# Antibody variants against the X-box domain of phospholipase C-like protein 2

This site asks a binder to cover aliphatic and aromatic side chains while accommodating the lysines, arginines and aspartate that lie among them. It is a mostly helical surface on the PI-PLC X-box domain of mouse inactive phospholipase C-like protein 2. The binder is an antibody Fv, with heavy chain (HC) and light chain (LC) each numbered sequentially.

Target: QDMKQPLSHYFINSSHNTYLIEDQFRGPSDITGYIRALKMGCRSVELDVWDGPDNEPVIYTGHTMTSQIVFRSVIDIINKYAFFASEYPLILCLENHCSIKQQKVMVQHMKKILGDKLYTTSPNMEESYLPSPDVLKGKILIKAK

Starting design: VH: QVQLQESGPGLVKPSETLSLTCTVSGFPIGESEWHWVRQAPGKGLEWLGVIFYSGASDYNTPFTSRLTISVDTSKNQFSLKLSSVTAADTAVYYCARDDDLALLHWGQGTLVTVSS VL: EIVLTQSPDFQSVTPKEKVTITCRASQSIMNKLHWYQQKPDQSPKLLIKHASTLVSGIPSRFSGSGSGTDFTLTINSLEAEDAATYYCQQIFSLHETFGQGTKLEIK

All structures and changes in binding described here are predictions, not measurements.

At the start, HC E33 and D98 form salt bridges with target K80, and HC L101 lies against target K80, Y81 and F84. CDR-H2 covers target I31, I35, R72, S73 and I77, while the LC meets target I35, K39 and the loop residue F84.

## 1. LC M30L and K32R

These CDR-L1 substitutions leave the score about level, so the starting design remains the current lead. LC L30 rests on target A85, which methionine only grazes. LC R32 keeps lysine's packing and hydrogen bond at target F84 and also reaches the backbone of target F83, without evident benefit.

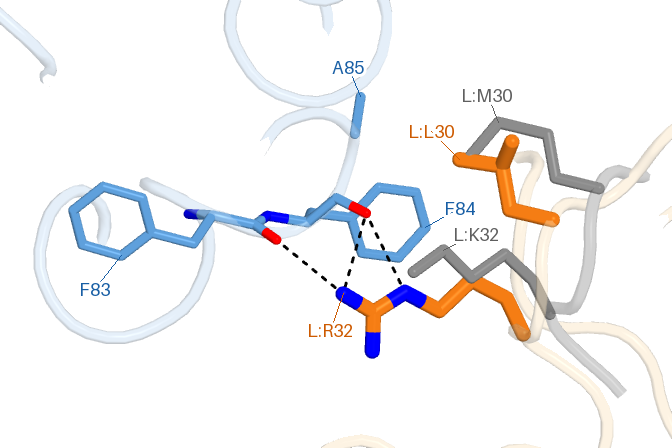
LC M30L and K32R beside target F83, F84 and A85, with old side chains in gray, new ones in orange and target residues in blue. Only one of the repeated predictions is pictured each time, with dashes for its possible hydrogen bonds; only those that persist from model to model count as bonds in the text.

## 2. HC Y53D and LC I91F

The mutant roughly ties the current lead and is set aside. In CDR-H2, HC D53 replaces packing against target R72 with a salt bridge, but its approach to the like charge of target D76 may cancel the gain. In CDR-L3, LC F91 meets target K39 and F84 as isoleucine does.

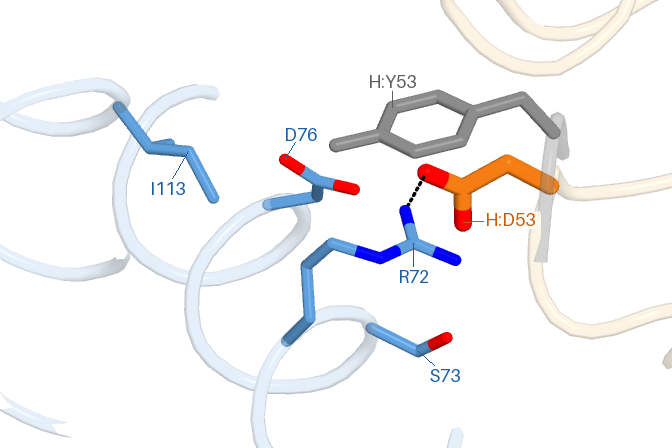
HC Y53D with target R72, S73 and D76.

## 3. LC M30I

This substitution makes no appreciable difference to the score and is not kept. LC M30 skims target F84 and A85, and isoleucine skims only A85, as suits a position at the rim of the interface.

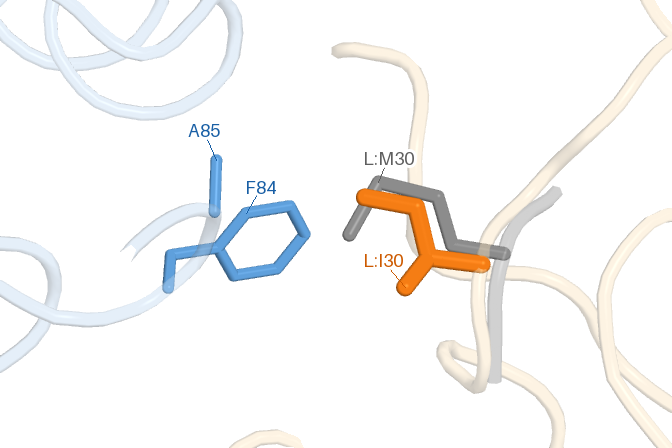
LC M30I near target F84 and A85.

## 4. HC S54H and LC K32L

The pair is far inferior by the score and is dropped. The mutant has no reliably modelled pose, so its contacts cannot be read. Leucine cannot supply the hydrogen bond from LC K32 to the target F84 backbone, and histidine may crowd the spot where HC S54 meets target S73. Either could be responsible.

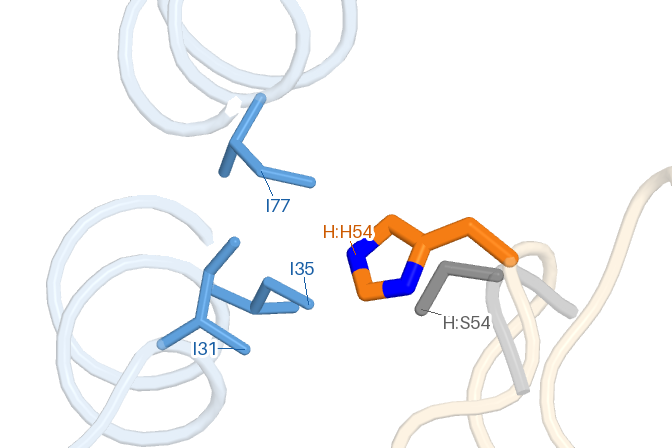
HC S54H with target I31, I35 and I77, the old binder laid onto the new pose.

## 5. HC E33Y

By the score, this CDR-H1 mutant is on a par with the current lead, which stands. HC Y33 gives up the salt bridge to target K80 but still lies against it, and it hydrogen-bonds to the side chain and backbone of target D76. One polar arrangement seems to compensate for the other.

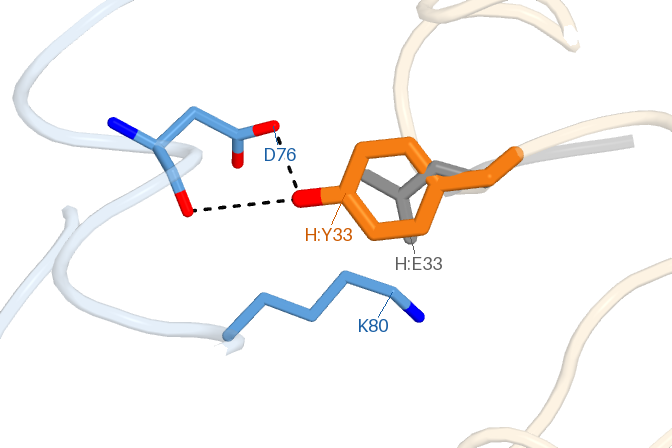
HC E33Y beside target D76 and K80.

## 6. HC S57T and L101Y

This mutant is superior by the score and becomes the current lead. In CDR-H3, HC Y101 retains leucine's packing against target K80, Y81 and F84 and adds a hydrogen bond to the K80 backbone. HC T57 only brushes target I31 and T32, where serine has no steady contact, and HC F52 gains contact with target Y81. Tyrosine, offering both a ring and a hydroxyl, is the likelier contributor, but neither substitution is tested alone.

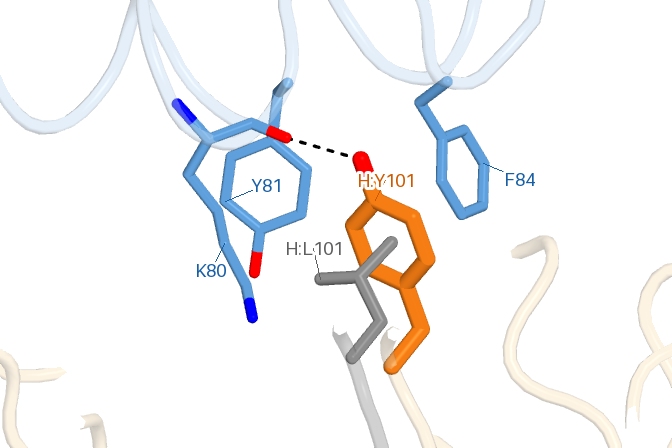
HC L101Y among target K80, Y81 and F84.

## 7. HC D58I

The single substitution proves superior by the score and is carried forward. HC D58 in CDR-H2 hardly reaches target T32, whereas isoleucine sits against target I35. A nonpolar side chain probably suits this patch better than a carboxylate, which is costly to withdraw from water.

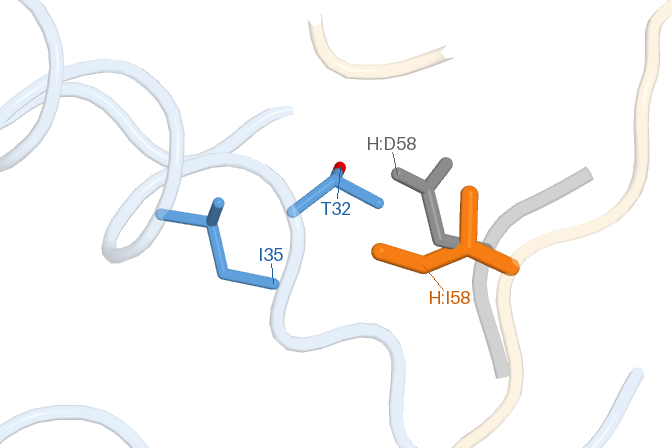
HC D58I next to target T32 and I35.

## 8. HC S54N

The mutant is probably inferior by the score, so serine stays. In the current lead, HC S54 hydrogen-bonds to target S73, and asparagine keeps the contact without the bond. Packing of HC I58 on target I35 and LC L94 on target T32 also disappears. These losses may outweigh new hydrogen bonds from HC Y53 to target R72 and D76.

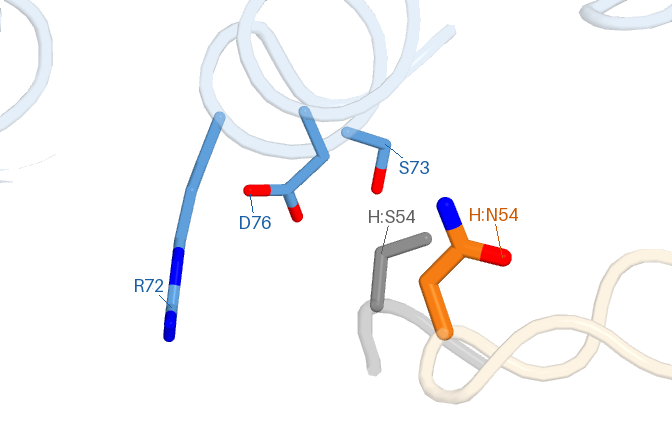
HC S54N with target R72, S73 and D76.

## 9. HC D98E and LC F92G

The score is essentially unchanged, and the current lead stands. HC E98 preserves the CDR-H3 salt bridge with target K80 despite its extra length. LC residue 92 makes only glancing contact with target K39 and F84, with or without its ring. HC I58 loses its packing on target I35 at no evident net cost.

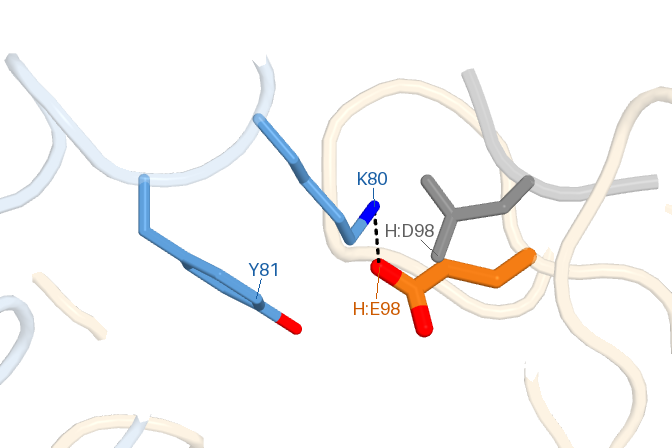
HC D98E beside target K80 and Y81.

## 10. HC Y53H and I58W

Slightly superior by the score, this mutant becomes the current lead. Where HC I58 meets only target I35, tryptophan spreads across target T32, I35, I77 and Y81. HC H53 stays at the fringe near target D76, much like tyrosine. The broad indole plausibly explains the small gain, though the two effects are not separated.

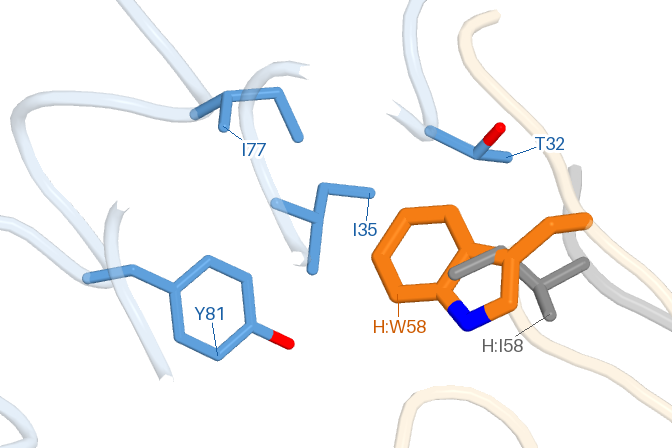
HC I58W with target T32, I35, I77 and Y81.

## 11. LC F92G and S93G

Two glycines in CDR-L3 score about the same as the current lead, and the pair is not adopted. LC residue 92 remains marginal to the interface. LC residue 93 hydrogen-bonds to target K39 through its own backbone, which glycine can do as well as serine.

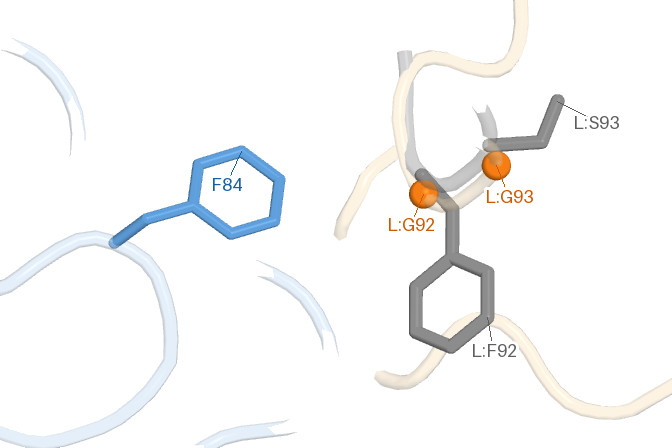
LC F92G and S93G near target F84.

## 12. HC A56N and LC K32M

By the score this mutant is far inferior, and it is discarded. Its pose is too uncertain to interpret. HC A56 has little contact beforehand, just grazing target S73, while methionine removes the LC K32 amine that bonds to the target F84 backbone. Together with mutant 4, this suggests that LC position 32 needs a hydrogen-bond donor or positive charge, although both mutants also alter CDR-H2.

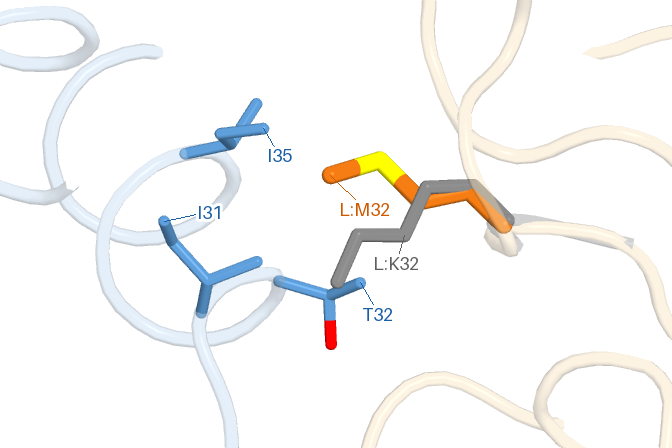
LC K32M with target I31, T32 and I35, the old binder laid onto the new pose.

## 13. HC F52I and H53D

The combination is far inferior to the current lead by the score and is not kept. HC F52 spans target D76, I77 and K80, but isoleucine reaches only I77. HC D53 again pairs with target R72 while nearing the like charge of target D76. Both salt bridges to target K80, from HC E33 and D98, are lost. Since mutant 2 tolerates HC D53, the missing ring is the stronger suspect, albeit in a different background.

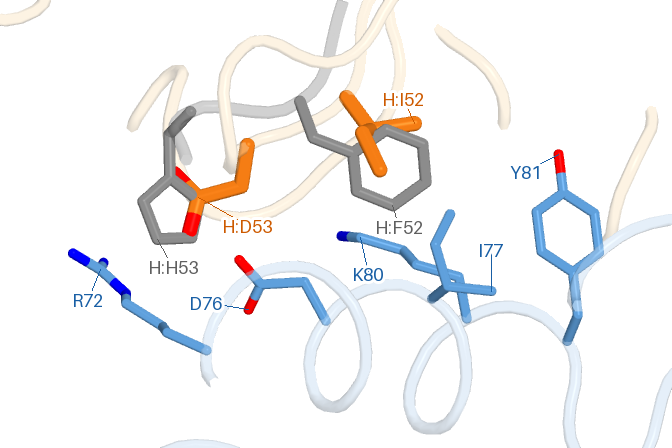
HC F52I and H53D among target R72, D76, I77, K80 and Y81.

## 14. HC F52Y and A56H

This mutant is inferior by the score, leaving the current lead in place. HC Y52 shifts from target D76 and K80 toward I35 and Y81, hydrogen-bonding to the latter, and HC H56 settles against target I31. Meanwhile HC W58 loses its packing on target I35 and Y81, and HC S54 on target S73. The larger side chains may gain their contacts at their neighbours' expense.

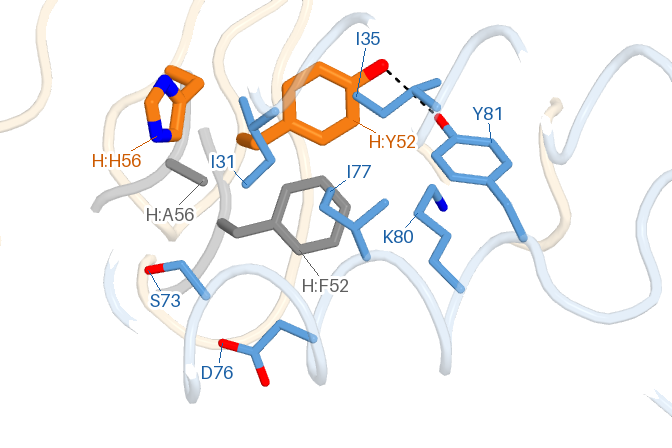
HC F52Y and A56H with target I31, I35, S73, I77 and Y81.

## 15. HC H53K and LC F92G

The pair is superior by the score, and both substitutions enter the current lead. HC K53 makes a backbone hydrogen bond to target D76, which histidine only brushes. HC F52 gains target I31 and I35, although HC W58 loses target Y81 and HC E33 nears the like charge of target D76. LC G92 remains peripheral and brings no evident gain in mutants 9 and 11, which points tentatively to the lysine. Its charge may suit target D76, but no salt bridge is modelled.

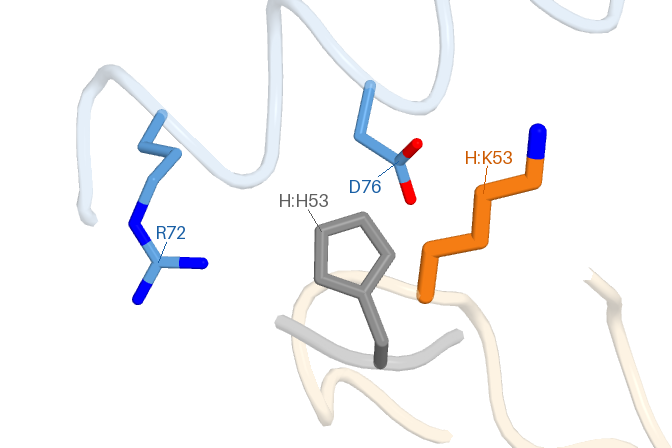
HC H53K beside target R72 and D76.

## 16. LC L94Y

The score hardly moves, so leucine is retained. LC L94 lies against target T32 and I35, whereas tyrosine covers target T32 and R36 and hydrogen-bonds to T32. The salt bridge from LC E96 to target K39 is lost, perhaps offsetting the new bond.

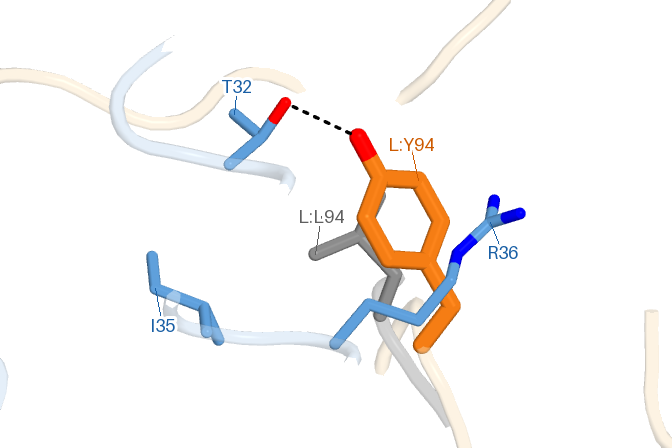
LC L94Y with target T32, I35 and R36.

## The resulting design and what the site favors

Mutant 15 is the best design overall, far superior to the start by the score, and its interface is predicted with confidence. It carries HC Y53K, S57T, D58W and L101Y, with LC F92G.

Final design: VH: QVQLQESGPGLVKPSETLSLTCTVSGFPIGESEWHWVRQAPGKGLEWLGVIFKSGATWYNTPFTSRLTISVDTSKNQFSLKLSSVTAADTAVYYCARDDDYALLHWGQGTLVTVSS VL: EIVLTQSPDFQSVTPKEKVTITCRASQSIMNKLHWYQQKPDQSPKLLIKHASTLVSGIPSRFSGSGSGTDFTLTINSLEAEDAATYYCQQIGSLHETFGQGTKLEIK

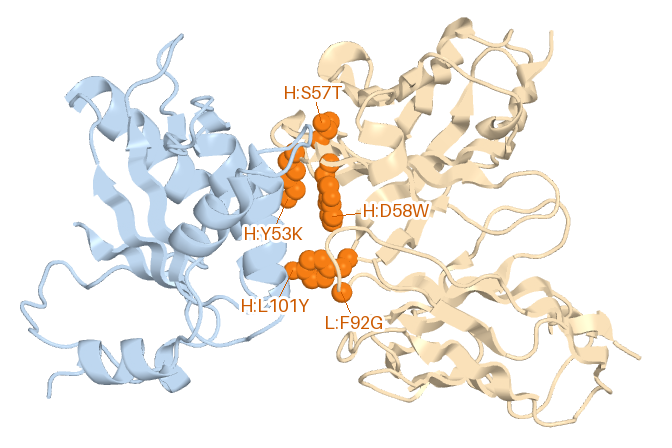
The whole final complex, with the target in pale blue, the binder in pale orange and side chains that differ from the start as orange spheres.

The predictions favor an aromatic core: HC F52 over target I31, I35, I77, K80 and Y81, and HC Y101 against target K80, Y81 and F84. At HC position 58, beside target I35, they prefer a nonpolar side chain such as isoleucine or tryptophan. HC D58I is the only gain traced to a single substitution.

Around that core, they favor acidic partners for target K80 at HC position 98 and, less strictly, 33. They also favor a small hydroxyl at HC position 54 for target S73, probably lysine at HC position 53 near target D76, and lysine or arginine at LC position 32 for the target F84 backbone. Target K39 is held by LC E96 and the CDR-L3 backbone, and LC positions 30 and 91 to 94 tolerate the substitutions tried.

The changes to avoid, inferred mostly from paired substitutions, are a nonpolar residue at LC position 32, replacement of HC F52, added bulk at HC positions 54 and 56, and a return to aspartate at HC position 58.